A surface made mostly of loops, rich in proline, glycine and acidic residues, poses an awkward problem in recognition. Its carboxylates and exposed backbone groups are well served by water, and a partner must compensate for whatever water it displaces. The site considered here, on thiosulfate/3-mercaptopyruvate sulfurtransferase from Corynebacterium cystitidis, is such a surface.

The target sequence is: MELLITPDQLRFLRERAAVVVFHASMGPNPPTQVMCGAYVADLEGDFSDASDPLPHTVPHQIQEVFASYGVSEDTPVVVYDSDGATAARIWWLARVAGVRDVALLDGGLNAWVSAGGELCAPQDKPATPGSFLSSPTWSLLVDADEVERTDRTVVDARSHDRFTGVVEEPRPGLRCGHIPGSRNVPYTEVYNPDGTFKTPEELAKLFPDDHLVFSCGSGVTACVDAFAATLAGRKDLVVYEGSWSQWGRPDSGREIATKATR

The starting binder, a nanobody, is: QVQLVESGGGLVQAGGSLRLSCAASGSILKIKAMGWYRQAPGKQREVVATSSSRGRIYYADSVKGRFTISRDNDKNTVDLQMNNLKPEDTADYYCRARVWVSRRDWVEYWGQGTQVTVSS

A model of the two together, with the target as the first chain:
């Protein structure tokens, strides 16, 4: 399965296979209208670790989370969202879990609706869970010590104003700036105005290196840049889950920078 | 802004029980999570139990089976039922609330704390 599929390709695939579709979501208001047959993948719920002090870290039992939606290693999975911010996080977590066939719906909810797709209430979990035989690929996620010693280029998916420290972080108490030596690729830059991804050739200009670690506020939009870099053919990609929520703490002991770089 | 008011602390014999309560009040509230933390003298503040608005509950290993957290979303309260109390449960107990302030942003509020003393 390709990394990106269109609404028509998804319709065709669903006629031939038992595809699991997720509407990725975060924030206070989960969606009440989703693609018919889709589940909500809630980053405020079971797709994030409730016990971790950081906002959106991977659940310890990520395979059990996907299995509760009927997902196994061989299950075709398609993920979308409404705003371009969350679907790639669920895609990344599916890769950590060992799902072999996971794609994003190009253009998200708006593309589905524009193609005449129907909306329904979210699907309830199935009675029969899936299963996983392999262990999770935890190496796709790195901690702050790994970021500090890495030879990978650090890419920050936050807005330019947050990266340079011109504006305060949304969560109070965090320092303003970025990880020293990092590049800024705001996640919104990977999209065309209509919400589809830019071409692999265009994306390659944003991600010139093959060895990248992605950061953002909480490890969610970092996955958007990771997906875009994957479309551009970049191979050695990891996500720093703690992101600015950890690095930017006054008590982290980590150096920060505010110099405008790109 | 949001105020957190704790109640229910005090002195209790080992093996006894206490119930802590915390009420959040203020402007329009959309609670992300509420929980209880504690700090014993000379120690760092630690999580005791948390409850999210999405039904996720966490307990520290040291209190599992003895403590029960419960929420009332309509009243914006969180209670901690503490049973079979031990001297090592002696600490200041703090309520924490995480409250949404936008689609993606939330802030934390802390109560002033309530003292629990467990005598042997």
């Amino acid at each position: 399965m390709e990394l990106l599929i269109t609404p028509d390709q998804l319709r065709f695939l669903r006629e031939r296979a038992a595809v699991v579709v997720f509407h990725a979501s975060m924030g206070p208001n989960p969606p009440t209208q989703v693609m018919c047959g889709a589940y909500v993948a809630d980053l405020e719920g079971d797709f994030s670790d409730a016990s971790d002090p950081l906002p959106h870290t991977v659940p310890h039992q990520i395979q059990e989370v996907f299995a509760s939606y009927g997902v196994s290693e061989d299950t075709p999975v398609v993920v979308y969202d409404s705003d371009g911010a969350t679907a790639a996080r669920i895609w990344w977590l599916a890769r950590v879990a060992g799902v072999r066939d996971v794609a994003l719906l190009d253009g998200g909810l708006n593309a589905w609706v524009s193609a005449g797709g129907e909306l329904c209430a979210p699907q309830d979990k199935p009675a029969t869970p899936g299963s996983f035989l392999s262990s999770p690929t935890w190496s796709l996620l790195v901690d702050a010590d790994e970021v500090e010693r890495t030879d990978r280029t650090v890419v920050d998916a936050r807005s330019h104003d947050r990266f340079t420290g011109v504006v305060e972080e949304p969560r109070p108490g965090l320092r303003c700036g970025h990880i020293p030596g990092s590049r800024n690729v705001p996640y919104t830059e990977v999209y065309n105005p209509d919400g589809t991804f830019k071409t692999p050739e265009e994306l390659a200009k944003l991600f010139p290196d093959d060895h990248l670690v992605f950061s953002c506020g909480s490890g969610v939009t970092a996955c958007v840049d990771a997906f875009a870099a994957t479309l551009a053919g970049r191979k050695d990609l990891v996500v720093y889950e703690g992101s600015w929520s950890q690095w930017g703490r006054p008590d982290s002991g980590r150096e920060i920078a505010t110099k405008a770089t790109r | 802004q949001v105020q957190l008011v704790e109640s229910g602390g005090g002195l209790v014999q080992a093996g006894g029980s206490l119930r802590l309560s915390c009420a959040a009040s203020g402007s329009i509230l959309k609670i992300k999570a509420m929980g209880w933390y504690r700090q014993a003298p000379g120690k760092q503040r630690e999580v005791v139990a948390t409850s999210s608005s999405r039904g996720r509950i966490y307990y520290a290993d040291s209190v599992k089976g003895r403590f029960t957290i419960s929420r009332d979303n309509d009243k914006n309260t969180v209670d901690l039922q503490m049973n079979n109390l031990k001297p090592e449960d002696t600490a200041d107990y703090y309520c924490r609330a995480r409250v949404w302030v936008s689609r993606r942003d939330w802030v934390e509020y802390w109560g002033q704390g309530t003292q629990v003393t467990v005598s042997s």

All structures and binding outcomes described here are computed predictions, not measurements. Residues are numbered sequentially along each chain, without an antibody numbering scheme. Every swap is in the binder, and each mutant is built on and compared with the current lead, the best design up to that point.

The first mutant combines R56I in CDR2 with R103E and D105Y in CDR3. Arg56 hydrogen-bonds to the target's Gly45 backbone and lies against Asp46 and Ala50, Arg103 pairs with target Asp83, and Asp105 rests on target Pro170. The mutant is predicted to bind more tightly and becomes the current lead. Ile56 sits against target Gly45 and Ala50, Glu103 hydrogen-bonds to target Asn29, and Tyr105 covers target Pro170 and Arg171. Added nonpolar contact may outweigh the lost salt bridge, though no single swap can be credited.

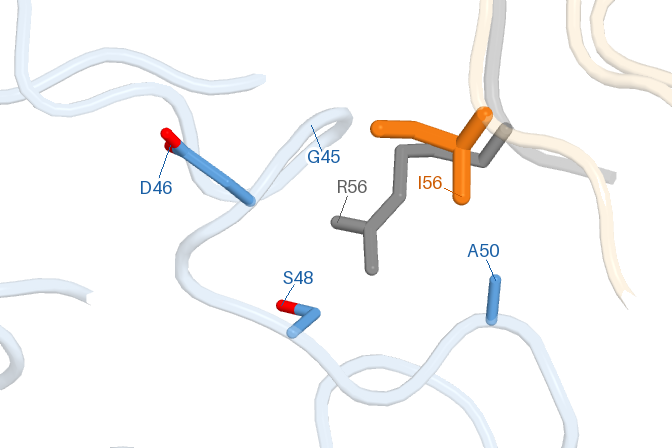
R56I beside target Gly45, Asp46 and Ala50, with the old side chain gray, the new one orange and target residues blue. The close-ups each come from a single predicted structure, whose polar contacts are dashed; only those that persist from model to model count as bonds in the text.

Next come K32L, S102K and Y105D. Lys32 in CDR1 forms a salt bridge with target Glu44, Ser102 in CDR3 grazes target Pro28, and Tyr105 lies over target Pro170 and Arg171. The modelled interface deteriorates. Asp105 gains a salt bridge to Arg171, but Leu32 scarcely reaches Glu44 and Lys102 only brushes Pro170. The new ion pair apparently cannot repay the loss of the old one and of the aromatic ring.

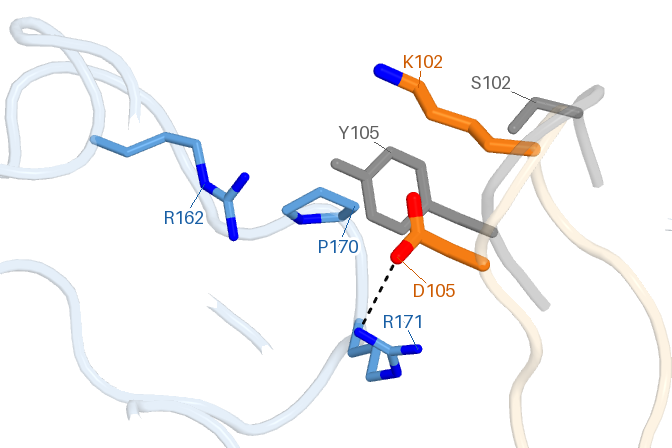
Y105D and S102K with target Arg162, Pro170 and Arg171.

K30R, R54Y and W100F alter all three CDRs. Lys30 hydrogen-bonds to target Pro28 and Asn29, and Trp100 lies on target Gly27, Pro28 and Glu44. Arg54 bonds to the target backbone at Gly27 and Pro28 while pairing with Asp42. This mutant is predicted to bind far more weakly. It cannot be placed reliably on the target, so the responsibility remains shared.

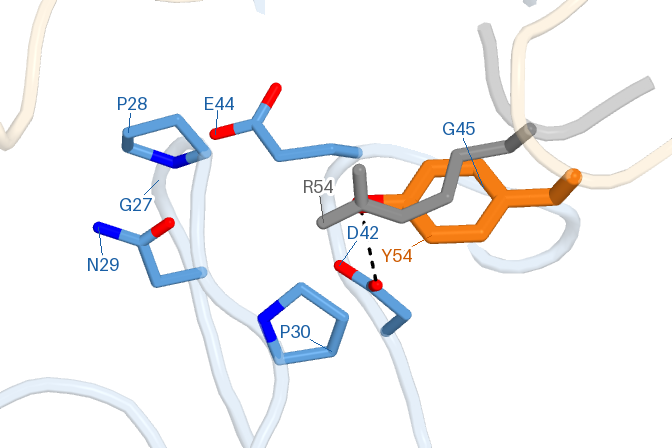
R54Y among target Gly27, Pro28, Pro30 and Asp42.

The single swap W106Q replaces a CDR3 tryptophan that rests on target Pro55. It is predicted to be strongly deleterious, and no dependable binding geometry emerges. Aromatic rings stack well on proline, and in this lead that contact may help hold CDR3 in position.

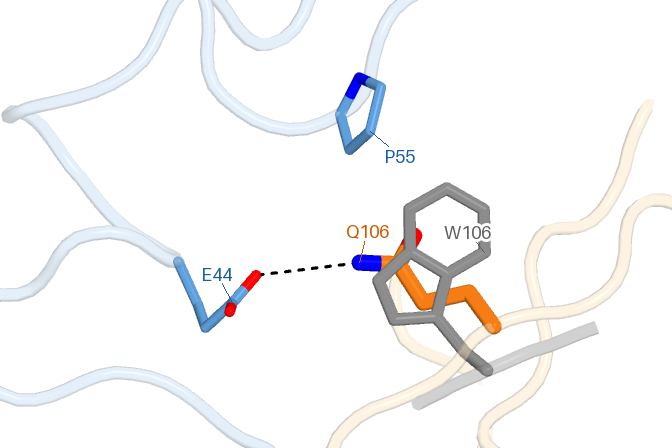
W106Q with target Glu44 and Pro55.

Y105I exchanges the ring over target Pro170 and Arg171 for a branched aliphatic group. The mutant is inferior by the score. Ile105 touches the same residues, so the contacts alone do not explain the difference; a flat ring may simply fit them better.

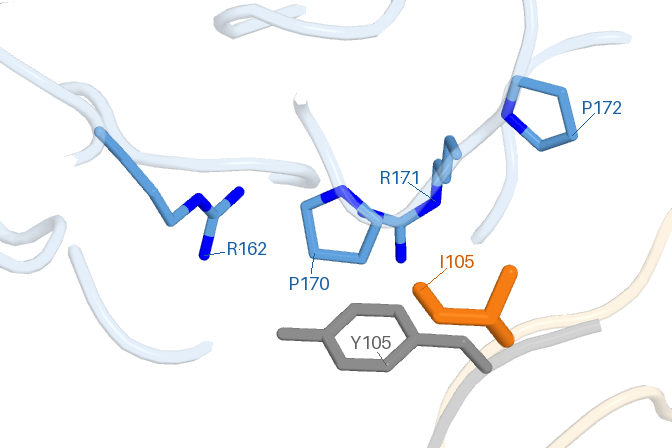
Y105I near target Pro170, Arg171 and Pro172.

R54Y is then paired with S102D, replacing the arginine that engages target Asp42 and the serine at the edge of target Pro28. The modelled interface deteriorates sharply, leaving no trustworthy arrangement to inspect. Both swaps make the binder more negative, which could be costly near an acidic loop.

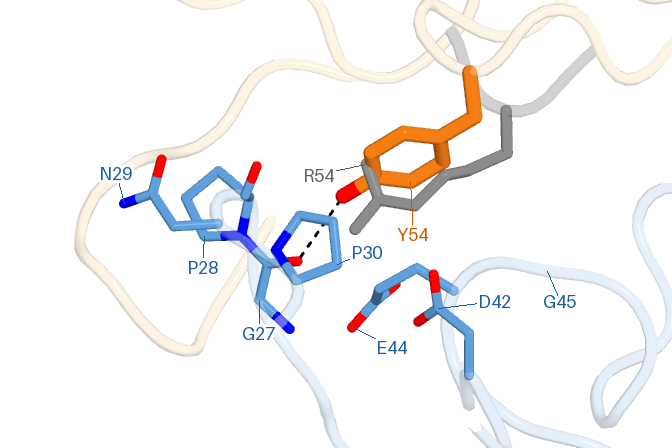
R54Y with the target's Gly27 to Pro30 stretch, Asp42 and Glu44.

On its own, R54Y removes the guanidinium group that links target Asp42 with the Gly27 and Pro28 backbone. The mutant is predicted to bind much more weakly, again with an uncertain placement. This swap therefore suffices for a large loss, probably because tyrosine has neither arginine's charge nor its several hydrogen-bond donors.

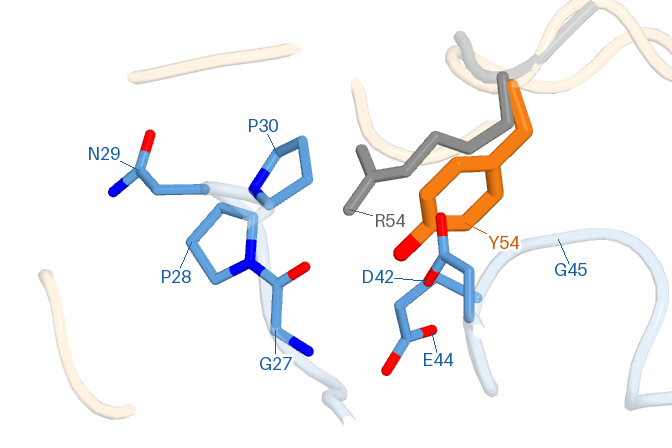
R54Y laid onto the earlier design's pose, beside target Gly27, Pro28 and Asp42.

Another mutant carries Y58H, S102Y and V107I. Tyr58 in CDR2 leans on target Ser51, Ser102 skims target Pro28, and Val107 in CDR3 meets target Pro172. The combination is predicted to be deleterious. Its modelled position is too uncertain to reveal a cause.

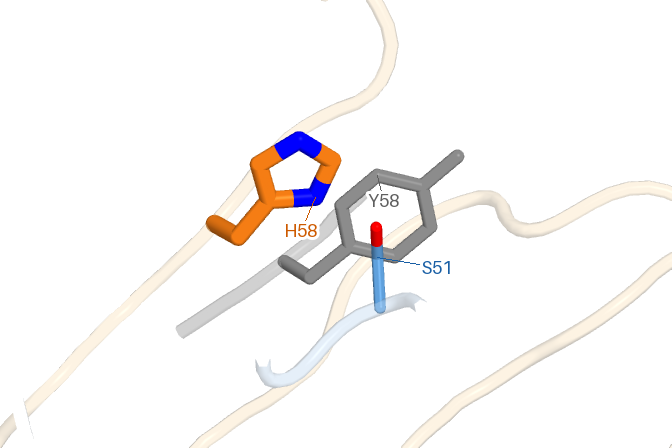
Y58H next to target Ser51.

K32H and Y58K change the lysine paired with target Glu44 and the tyrosine against target Ser51. The modelled interface improves greatly, and both swaps enter the current lead. His32 hydrogen-bonds to Glu44 and lies against it, while Lys58 forms a salt bridge with target Asp49. Binder Tyr37 and Thr50 now engage Ser51, and binder Arg96 bonds to the target's Ala50 backbone, although binder Arg104 gives up its packing against target Met26 and its salt bridge to Asp83. Together, the swaps seem to seat the nanobody closer to the acidic loop.

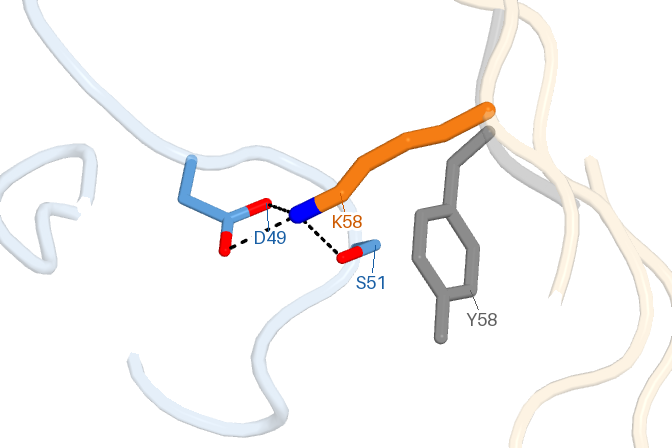
Y58K with target Asp49 and Ser51.

K58G and R104G remove two side chains. Lys58 pairs with target Asp49, whereas Arg104 in CDR3 makes only glancing contact with target Met26, Ala85, Tyr187 and Thr221. The result is far inferior by the score and has no well-defined bound position. The lost salt bridge and the flexibility of glycine are both plausible causes.

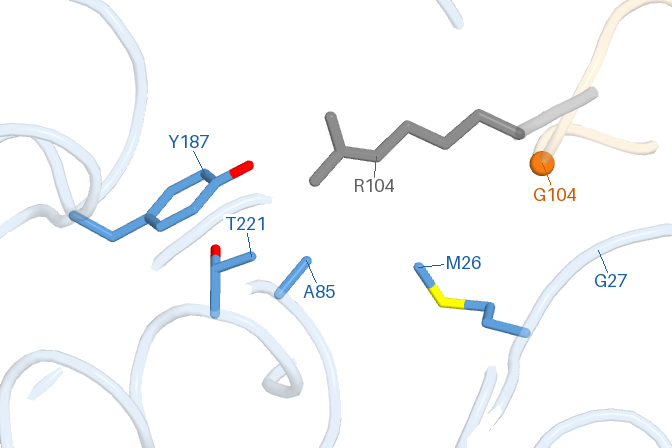
R104G near target Met26, Ala85, Tyr187 and Thr221.

H32D and W100P replace two residues that contact target Glu44, with Trp100 also covering target Gly27 and Pro28. Predicted binding is much weaker, and the complex cannot be modelled with confidence. Aspartate would presumably repel Glu44, while proline removes a broad ring and constrains the CDR3 backbone.

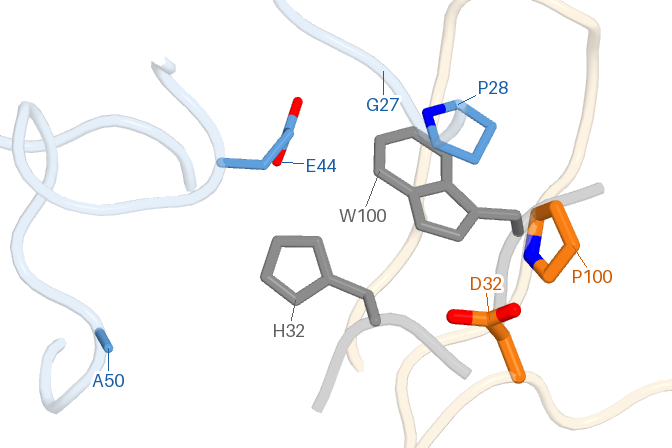
W100P and H32D with target Gly27, Pro28 and Glu44.

W106Q now returns in the lead containing His32 and Lys58, where Trp106 still rests on target Pro55. Here it is predicted to be beneficial, and it is carried forward. Gln106 hydrogen-bonds to target Glu44, and binder His32 gains a bond to that residue's backbone. Binder Arg98 trades a backbone bond at target Ala50 for one at Leu54, and binder Val107 reaches target Arg171. The same swap was very costly earlier, which suggests that the contacts gained with K32H and Y58K make the tryptophan dispensable.

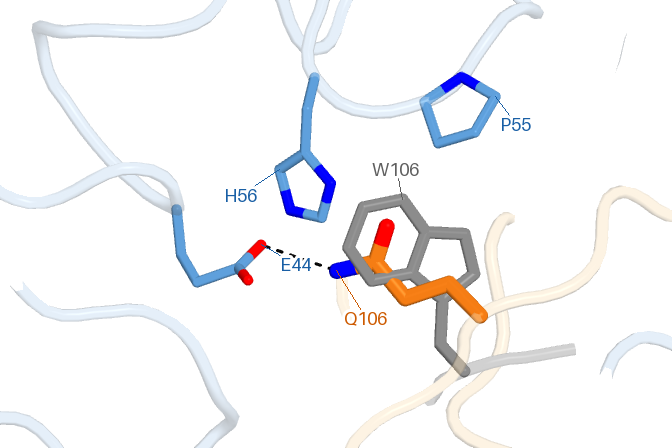
W106Q beside target Glu44, Pro55 and His56.

S52V enlarges a CDR2 residue that only just reaches target Ala50. The mutant is predicted to bind more weakly. Val52 makes fuller contact with Ala50, so the contacts offer no clear explanation, though a branched side chain might crowd its neighbours.

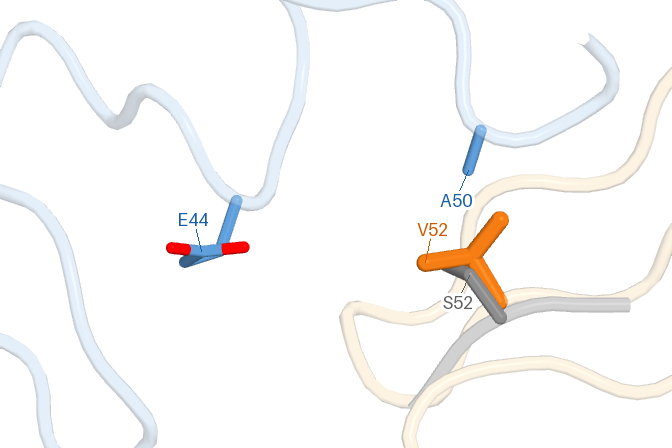
S52V with target Glu44 and Ala50.

R54Y, Y105E and Q106Y come together next. Arg54 holds target Gly27, Pro28 and Asp42, Tyr105 covers target Pro170 and Arg171, and Gln106 bonds to target Glu44. The modelled interface deteriorates severely. Tyr54 hydrogen-bonds to Asp42 but lacks the salt bridge and backbone bonds. Glu105 pairs with Arg171 and Tyr106 lies on target Pro55, while binder His32 and Val107 lose packing against Glu44 and Arg171, respectively. The loss is consistent with that from R54Y alone, although the other swaps may contribute.

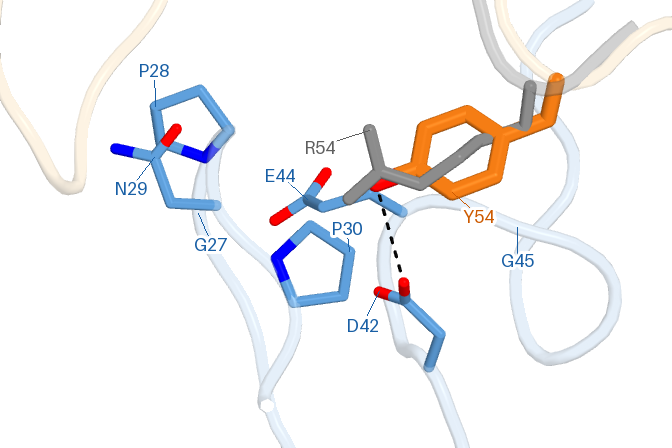
R54Y amid target Gly27, Pro28, Asp42, Glu44 and Gly45.

R54K, K58N and R96K alter three basic residues, whose target partners include Asp42, Asp49 and the Ala50 backbone, respectively. The set is predicted to be highly deleterious and yields no reliable complex. Lysine keeps arginine's charge but probably cannot reproduce its spread of hydrogen bonds, and asparagine cannot form an ion pair. These effects cannot be separated here.

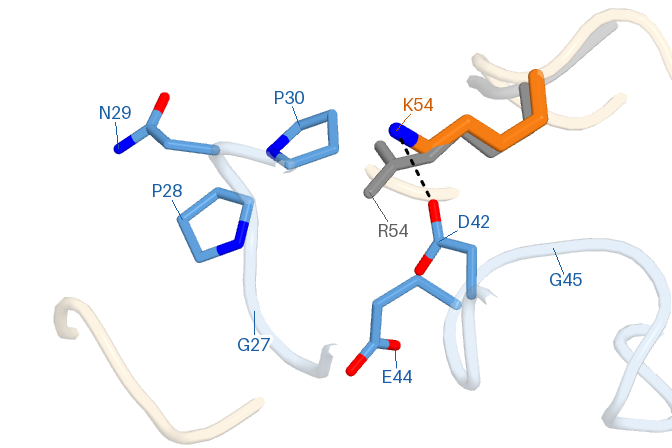
R54K with target Gly27, Pro28 and Asp42.

K30R and R98K both conserve charge. Lys30 now lightly touches target Pro28 and Asn29, while Arg98 in CDR3 bonds to the target backbone at Asp52, Pro53 and Leu54. The mutant is inferior by the score. Arg30 gains hydrogen bonds to Pro28 and Asn29, and Lys98 bonds to the target backbone at Ala50, Asp52 and Leu54 while resting against Pro53. These reasonable contacts do not account for the decline.

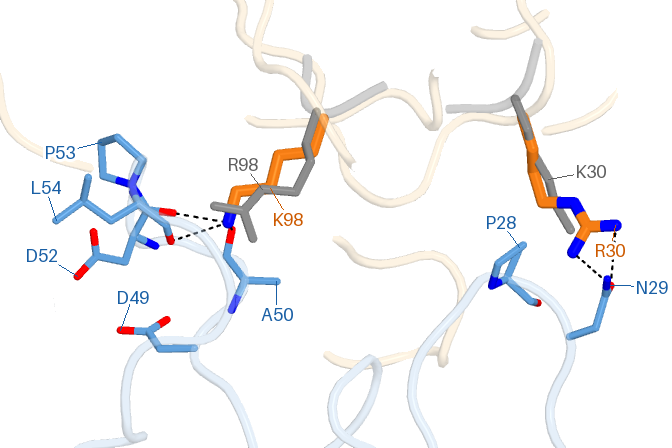
R98K and K30R with target Pro28, Asn29, Asp52, Pro53 and Leu54.

The best design overall carries K32H, R56I, Y58K, R103E, D105Y and W106Q. Its interface is modelled with confidence, and it is predicted to bind far more tightly than the starting nanobody.

Its sequence is: QVQLVESGGGLVQAGGSLRLSCAASGSILKIHAMGWYRQAPGKQREVVATSSSRGIIKYADSVKGRFTISRDNDKNTVDLQMNNLKPEDTADYYCRARVWVSERYQVEYWGQGTQVTVSS

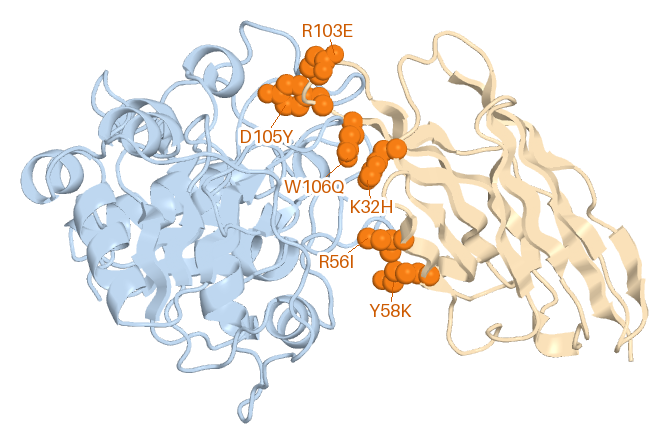
The whole final complex, with the target pale blue, the binder pale orange and side chains that differ from the start as orange spheres.

The predictions favor a binder that meets this target's carboxylates and loop backbone with well-placed hydrogen-bond donors. The clearest preference is for arginine at binder position 54, joining target Asp42 to Gly27 and Pro28. Binder His32 and Lys58 are favored as a pair, facing target Glu44 and Asp49, and with them in place glutamine is preferred to tryptophan at 106. Binder Tyr37, Arg96 and Arg98 bond along the target backbone from Ala50 to Leu54, though their separate contributions are untested.

Over the target's prolines, the favored design places aromatic rings: Trp100 on target Pro28, and Tyr105, preferred to isoleucine, on target Pro170. The predictions argue against tyrosine at binder position 54, valine at 52, and combinations that remove Trp100 or Lys58. They also caution against treating lysine and arginine as interchangeable, or assuming that a swap keeps its effect once the surrounding interface has changed.